# Mutations in a minibinder against a bacterial bleomycin resistance protein

The binder covers an exposed stretch of β-sheet on the bacterial bleomycin resistance protein, together with neighbouring loops and part of a helix. This surface mixes aromatic side chains with polar and acidic ones. One strand of the 93-residue binder pairs with the edge of the sheet, and a binder helix lies across its face.

Target: MPLSEQRVIPALRITDYERSKAYYLDTLGFAVAWEHQFEANFPVFMSVVREGMQIYLTQHSGDCQAGSLVHFVIHDVDAWHKEFRDRGAKVTEAPNDDLGFRNMTITDPDGNQLRLMEPSSKED

Starting binder: GFDSALNPGLIRLKVKLEVRSAKGKYTMTGESQVAAMDDIEEMVRPVIIILAKLNAEEIEKGPLDILVKVYDGKKLVYEAPARLLSAKQRAAQ

Here is the predicted structure of the unmutated complex.
């Protein structure tokens, strides 16, 4: 039976569980939806969520490579920027208008990029 | 397991995979945390894929039949079968 709605959950490679969990939770304000580990010191696989954004974070080397880019369409990029700066996030592209969108880019400890974008009020 | 990084609002679960292969039977266990019981079904899919990657050579010798069990303490809260096939085995169907 075909899906009537499609959903994408990006997976991003992380190399240090404690560092990445602290960044996504404490700095970026995500919460853990679930996580799994087979044995002590085994790679962790986790799902983090915030306000409709969902990301898989994986330590398994075979899943994906670090340095990926994901886009999220959100409301009020400037408010997100203020919160992220106040929490110490690595903002690698401050809010700016480009091709009808207002965008900003956050980079995580493994070089993965989160680009937050909203339609500009001047969408011409 | 998960150390002090555990979130206080999460439900701690034990995952048990009962595996049957051409070589015999074994059990693989893991620790999980979920925000809600409804998250278990989503969590199990990547867990099964991880098992497949860890056992790729064994799957080439024959299918793996898996019974996934998830426990909250002693209580079984989720159970489902899965079957892992190699690409060659899937193409032969």
């Amino acid at each position: 039976m075909p899906l009537s709605e499609q959903r994408v959950i990006p997976a991003l490679r992380i190399t240090d569980y404690e560092r990445s969990k602290a960044y996504y939770l404490d700095t970026l304000g995500f919460a853990v939806a679930w996580e799994h580990q087979f044995e002590a010191n085994f790679p962790v696989f986790m799902s983090v969520v915030r306000e409709g954004m969902q990301i898989y974070l994986t330590q398994h080397s075979g899943d994906c490579q670090a340095g990926s880019l994901v886009h999220f369409v959100i409301h009020d990029v400037d408010a997100w920027h203020k919160e992220f700066r106040d929490r110490g996030a690595k903002v690698t592209e401050a809010p700016n208008d480009d091709l009808g969108f207002r965008n900003m880019t956050i980079t995580d400890p493994d070089g993965n990029q989160l680009r937050l974008m909203e339609p500009s009020s001047k969408e011409d | 397991g998960f150390d002090s990084a555990l979130n206080p609002g999460l439900i701690r679960l034990k995952v048990k995979l009962e595996v049957r292969s051409a070589k015999g039977k074994y059990t693989m266990t893991g620790e999980s945390q979920v925000a809600a019981m409804d998250d278990i079904e989503e969590m199990v899919r990547p867990v099964i894929i991880i098992l497949a990657k860890l056992n790729a050579e064994e799957i080439e010798k024959g299918p793996l039949d898996i019974l996934v069990k998830v426990y909250d303490g002693k209580k079984l809260v989720y159970e489902a079968p899965a079957r892992l096939l190699s690409a060659k085995q899937r193409a032969a169907q």

All structures and outcomes here come from computation, and none from an assay. Each mutant is made from, and compared with, the best design so far, called the incumbent.

## 1. F2L and L51F

Binder Phe2, in the N-terminal loop, rests against target Tyr17, Glu35, His36, Gln37 and Val44, while helix residue Leu51 has no stable partner. According to the prediction, the F2L/L51F mutant binds better than the starting design, and it becomes the incumbent.

Leu2 keeps target Glu35, Gln37 and Val44, and Phe51 reaches target Phe38. The new aromatic pairing could explain the gain, although this mutant alone cannot separate the mutations.

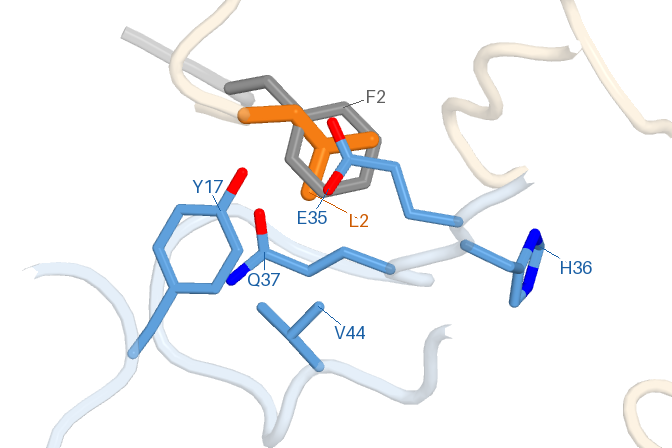
F2L beside target Tyr17, Glu35, His36, Gln37 and Val44, with the old side chain gray, the new one orange and target residues blue. These views use one predicted model apiece and draw its polar contacts as dashes; the description keeps to bonds found in a majority of the models.

## 2. L54M

Leu54, on the binder helix, touches target Phe38 and Phe42. If tested, L54M is expected to come out level with the incumbent, so it is not kept. Methionine meets the same rings, which suggests that either flexible hydrophobic side chain serves.

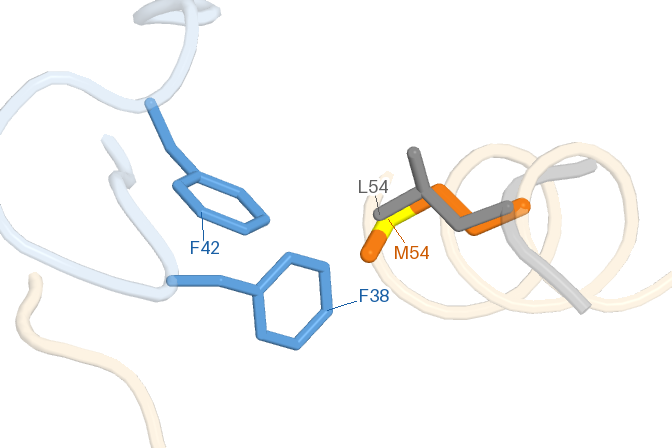
L54M with target Phe38 and Phe42.

## 3. L6M and V47D

Binder loop residue Leu6 leans on target Lys21, and helix residue Val47 on target His36 and Phe38. After L6M and V47D, the binder is predicted to hold the target far more loosely than the incumbent does.

No reliable binding geometry emerges. Burying a carboxylate against an aromatic ring is costly, making V47D the likelier cause, though it is not tried alone.

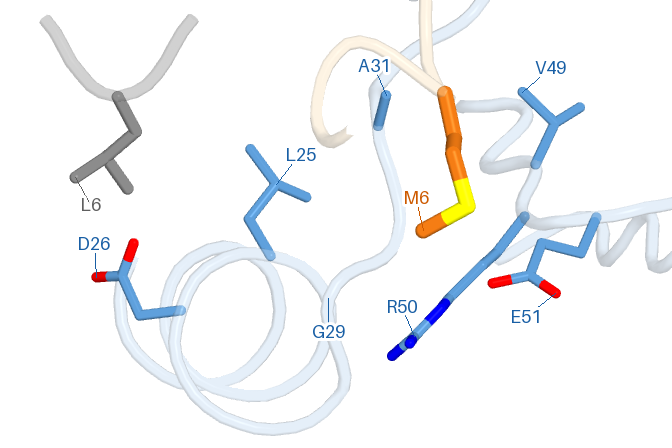
L6M, laid onto the incumbent's pose, near target Leu25, Asp26, Val49 and Arg50.

## 4. L2F

Binder Leu2 contacts target Glu35, Gln37 and Val44; L2F restores the original residue. The prediction has this mutant binding no differently from the incumbent, which stays.

Phe2 regains target Tyr17 and His36, and binder Asn7 hydrogen-bonds to target Lys21, without net benefit. Since this mutant differs from the start only by L51F, that mutation probably accounts for the first gain.

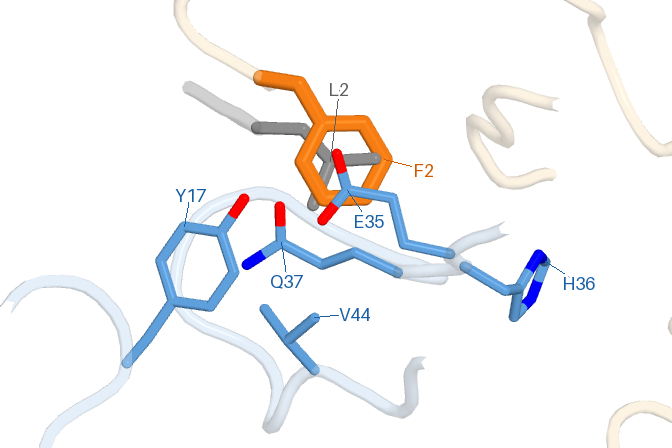
L2F with target Tyr17, Glu35, His36, Gln37 and Val44.

## 5. L6S, P46I and I50L

Binder Leu6 touches target Lys21. On the helix, Pro46 sits against target Trp34, Phe45 and Tyr56, and Ile50 against Phe38, Phe45 and His60. In a test, the triple mutant would be expected to fall far behind the incumbent.

Its placement on the target is too uncertain to assign contacts, and the loss cannot be traced to any one mutation.

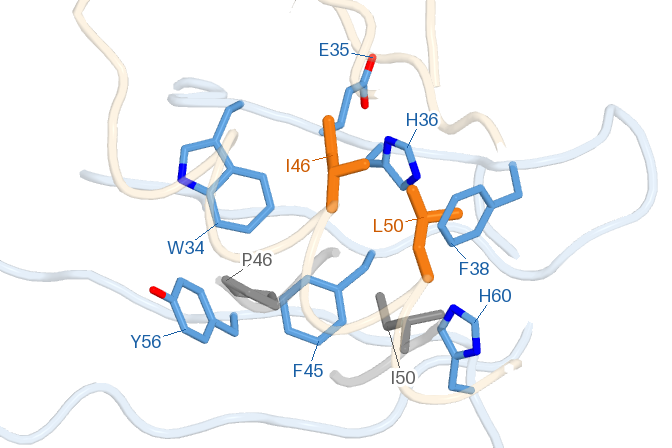
I50L and P46I, laid onto the incumbent's pose, with target Trp34, Phe38, Phe45, Tyr56 and His60.

## 6. M43E and L54M

On the binder helix, Met43 lies against target Trp34, and Leu54 against target Phe38 and Phe42. With M43E and L54M, the modelled grip is looser than the incumbent's.

Glu43 touches target Trp34 and His36, and Met54 retains both phenylalanines. L54M was neutral alone, which implicates M43E, presumably because a charge is poorly solvated against the indole ring.

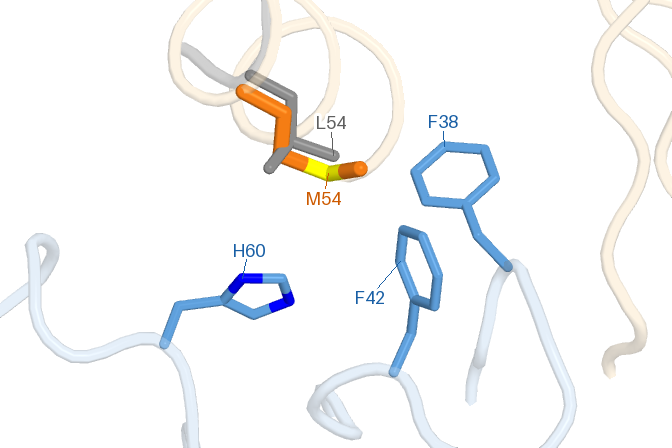
L54M with target Phe38, Phe42 and His60.

## 7. L6N and P46R

Binder Leu6 contacts target Lys21, and Pro46 contacts target Trp34, Phe45 and Tyr56. The L6N/P46R mutant is predicted to bind better than the incumbent and replaces it.

Asn6 only grazes target Asp26. Arg46 keeps the aromatic partners and adds a salt bridge to target Asp63. Its longer side chain may cover the rings better, and removing proline may steady the helix, but L6N could also contribute.

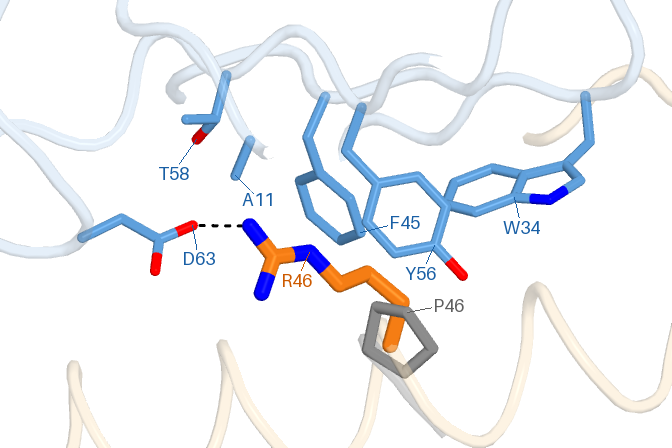
P46R with target Trp34, Phe45, Tyr56 and Asp63.

## 8. E31K and I50N

Binder strand residue Glu31 pairs through its backbone with target Gln37, and Ile50 touches target Phe38, Phe45 and His60. If tested, E31K/I50N is predicted to finish even with the incumbent, and it is set aside.

Lys31 preserves the pairing, as a backbone interaction allows, while Asn50 retains only target His60. Binder Ser4 gains a hydrogen bond to target Glu18, and binder Asp3 loses target Tyr17 and Lys21. Gains and losses may cancel.

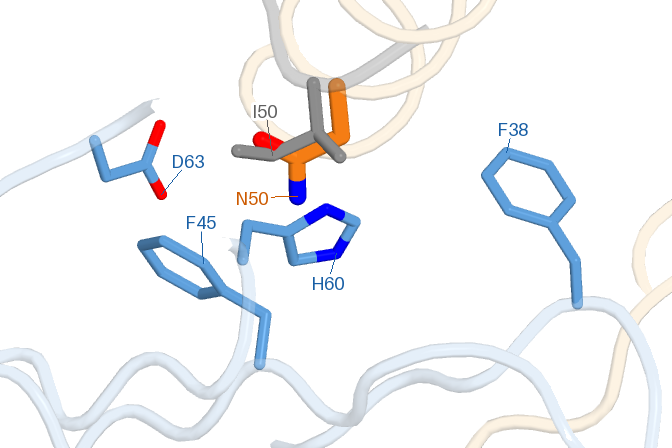
I50N with target Phe38, Phe45, His60 and Asp63.

## 9. L2S, D3A and L54H

Binder Leu2 lies against target Glu35, His36, Gln37 and Val44, and Asp3 makes backbone hydrogen bonds with target Tyr17 and Lys21. Leu54 meets target Phe38, Phe42 and His60. After these mutations, the computed hold is weaker than the incumbent's.

Ser2 has no lasting contact, and Ala3 merely brushes target Glu18. His54 hydrogen-bonds to target His60 but leaves both phenylalanines, and binder Met28 also loses target Phe42. Reduced hydrophobic contact in both regions plausibly outweighs the new bond.

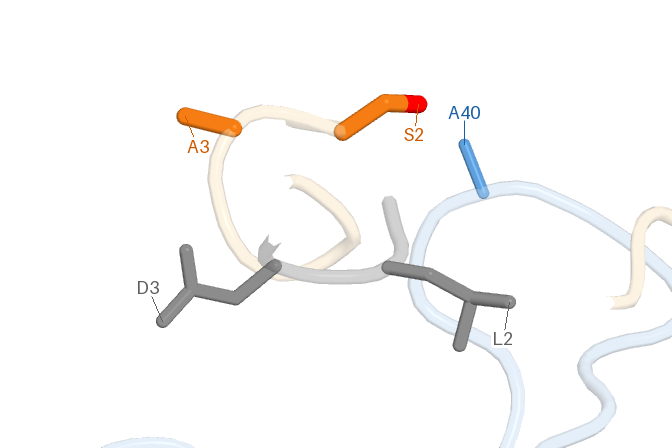
D3A and L2S near target Ala40, with the old binder laid onto the new pose.

## 10. N7V, E42L and M43V

Binder Asn7 hydrogen-bonds to target Lys21. On the helix, Glu42 hydrogen-bonds to target Trp34, Gln54 and Tyr56, and Met43 touches Trp34. According to the prediction, this mutant binds worse than the incumbent.

Val7 scarcely reaches target Val32, Leu42 finds no steady partner, and Val43 stays on target Trp34. The binder shifts, and its Leu2 loses target His36, Gln37 and Val44. Removing the Glu42 hydrogen bonds is a likely cause, but it is not isolated.

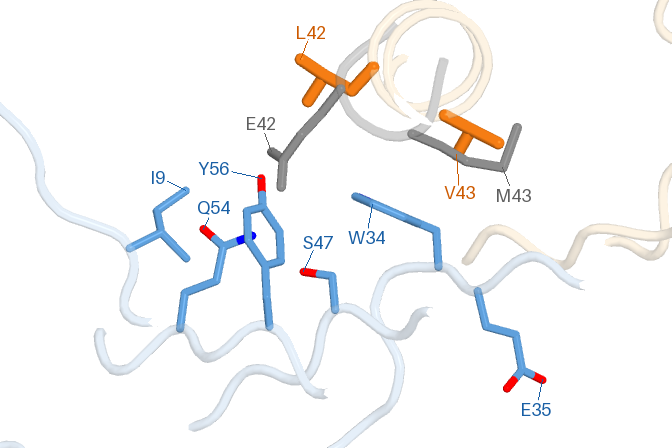
E42L and M43V with target Trp34, Ser47, Gln54 and Tyr56.

## 11. N6H, G30F and A35S

Binder Asn6 grazes target Asp26. Strand residue Gly30 and loop residue Ala35 pair through their backbones with target Phe38 and Ala33, respectively. On testing, the mutant would be expected to trail the incumbent by a wide margin.

His6 hydrogen-bonds to target Asp26, and Ser35 adds a bond to the target Ala33 backbone. Phe30 touches target His36 and Phe38 but loses its backbone pairing, while binder Val15, Leu17 and Met28 lose target His36, Phe38 and Phe42, respectively. A bulky ring in place of glycine may wedge the surfaces apart.

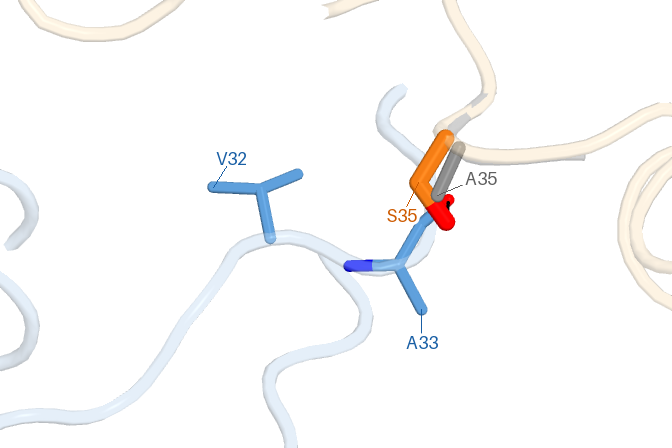
A35S with target Val32 and Ala33.

## 12. L17M and M43L

Binder strand residue Leu17 touches target Phe38, and Met43 touches target Trp34. After L17M and M43L, the binder is modelled as holding on about as tightly as the incumbent, which is retained.

Both contacts persist, and Leu43 also reaches target His36. These positions appear to tolerate exchanges between similarly sized hydrophobic residues.

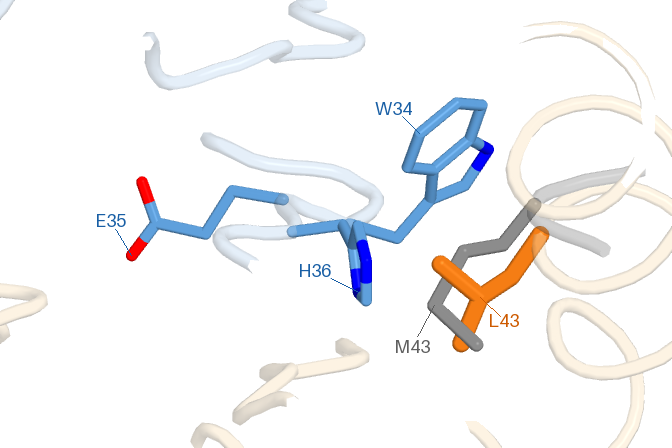
M43L with target Trp34, Glu35 and His36.

## 13. N7W, Q33Y and A35Y

Binder Asn7 hydrogen-bonds to target Lys21. Strand residue Gln33 bonds to target Glu35 through both backbone and side chain, and Ala35 pairs with target Ala33. The prediction puts this mutant's binding far below the incumbent's.

Trp7 lies against target Lys21 and Leu25, and both tyrosines keep the backbone pairing, but the side-chain hydrogen bonds at binder positions 7 and 33 disappear. Binder Arg46 also loses target Tyr56. These modest changes do not fully explain so large a drop.

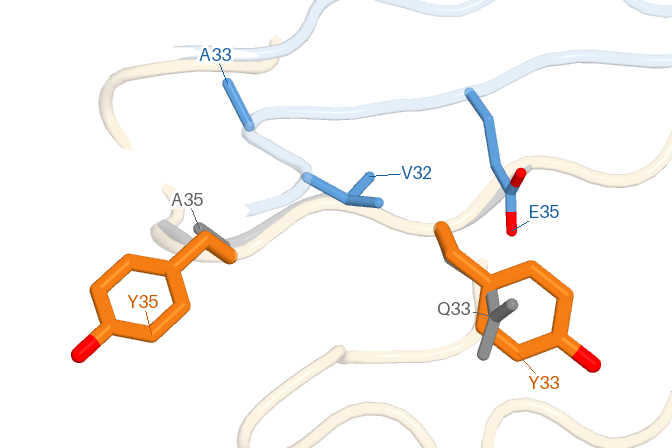
Q33Y and A35Y with target Val32, Ala33 and Glu35.

## 14. R46I

Binder Arg46 covers target Trp34, Phe45 and Tyr56 and forms a salt bridge with target Asp63. If tested, R46I is expected to come out ahead, and it becomes the incumbent.

Ile46 keeps the aromatic contacts without the salt bridge, suggesting that hydrophobic fit matters more here than charge. Isoleucine also occupied this position in mutant 5, so that loss probably reflects the accompanying mutations or the different background.

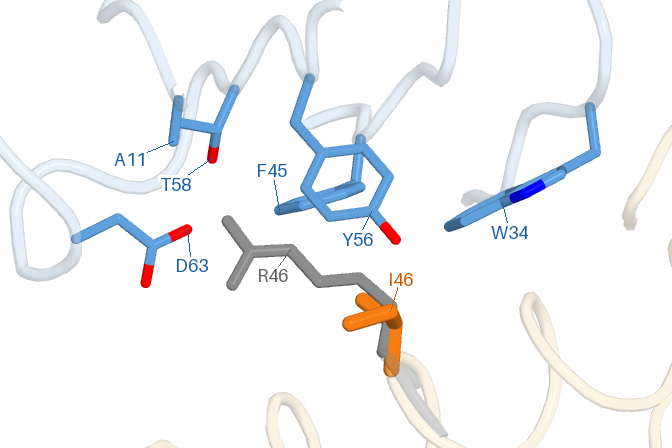
R46I with target Trp34, Phe45, Tyr56 and Asp63.

## 15. D3L

Binder Asp3 touches target Tyr17 and makes backbone hydrogen bonds with target Tyr17 and Lys21. After D3L, the predicted hold is about as tight as the incumbent's, and the mutation is dropped.

Leu3 takes over target Glu35, Gln37 and Val44 from binder Leu2, which moves to target Ala40, while binder Ser4 bonds to target Tyr17. The loop apparently slides along, substituting one leucine for another.

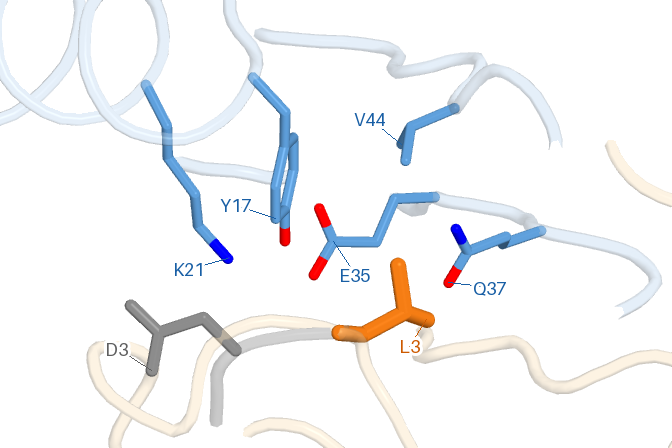
D3L with target Tyr17, Lys21, Glu35, Gln37 and Val44.

## 16. G1N, E31K and D39F

Binder Gly1 lightly touches target Tyr17 and Gln37, Glu31 pairs with target Gln37, and helix residue Asp39 lies against target Trp34. According to the prediction, this mutant binds better than the incumbent, and it is carried forward.

Asn1 remains peripheral, Lys31 adds a backbone hydrogen bond with target His36, and Phe39 contacts target Ala33 and Trp34. Binder Leu2 loses target Val44, and Asp3 loses target Tyr17. Replacing a carboxylate beside the indole with a ring plausibly helps, as might lysine near an acidic edge, but neither is isolated.

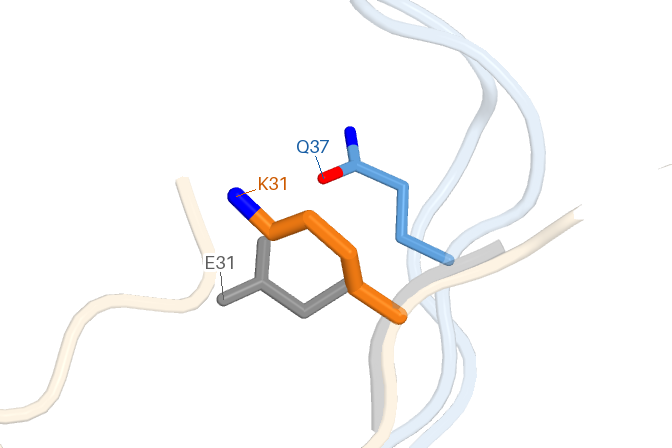
E31K with target Gln37.

## The resulting design and what the target favors

Mutant 16 is the best overall, carrying G1N, F2L, L6N, E31K, D39F, P46I and L51F. It is predicted to bind far better than the start, with a confidently modelled interface.

Final binder: NLDSANNPGLIRLKVKLEVRSAKGKYTMTGKSQVAAMDFIEEMVRIVIIIFAKLNAEEIEKGPLDILVKVYDGKKLVYEAPARLLSAKQRAAQ

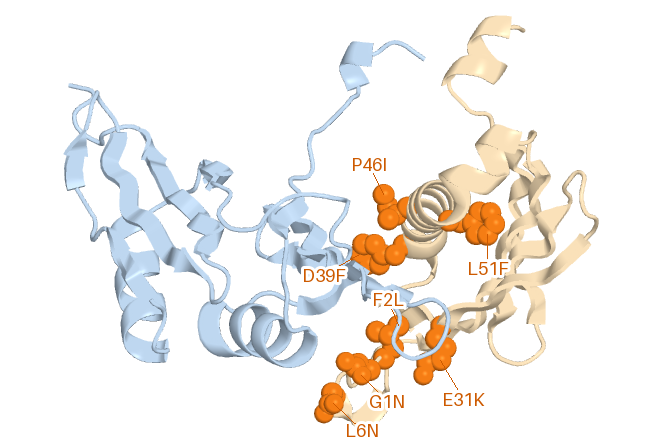
The final complex, with the target pale blue, the binder pale orange and side chains that differ from the start as orange spheres.

The predictions favor backbone pairing between binder residues 30–35 and target residues Ala33–Phe38, with glycine retained at binder position 30. They also favor hydrophobic cover for the target's aromatic residues: binder Phe39, Met43 and Ile46 over Trp34, Ile46 and Ile50 over Phe45, and Leu17, Met28, Val47 and Leu54 around Phe38. Binder Phe51 appears helpful, although its contact with target Phe38 is not evident in the final model. Binder position 2 accepts leucine or phenylalanine.

The favored designs keep polar partners alongside this patch: binder Glu42 for target Gln54 and Tyr56, Asn7 for target Lys21, and Lys53 for target Asp63. The predictions argue against acidic residues at binder positions 43 and 47, bulky rings along the paired segment, and trading aromatic contact for a lone hydrogen bond, although most of these warnings rest on combined mutations.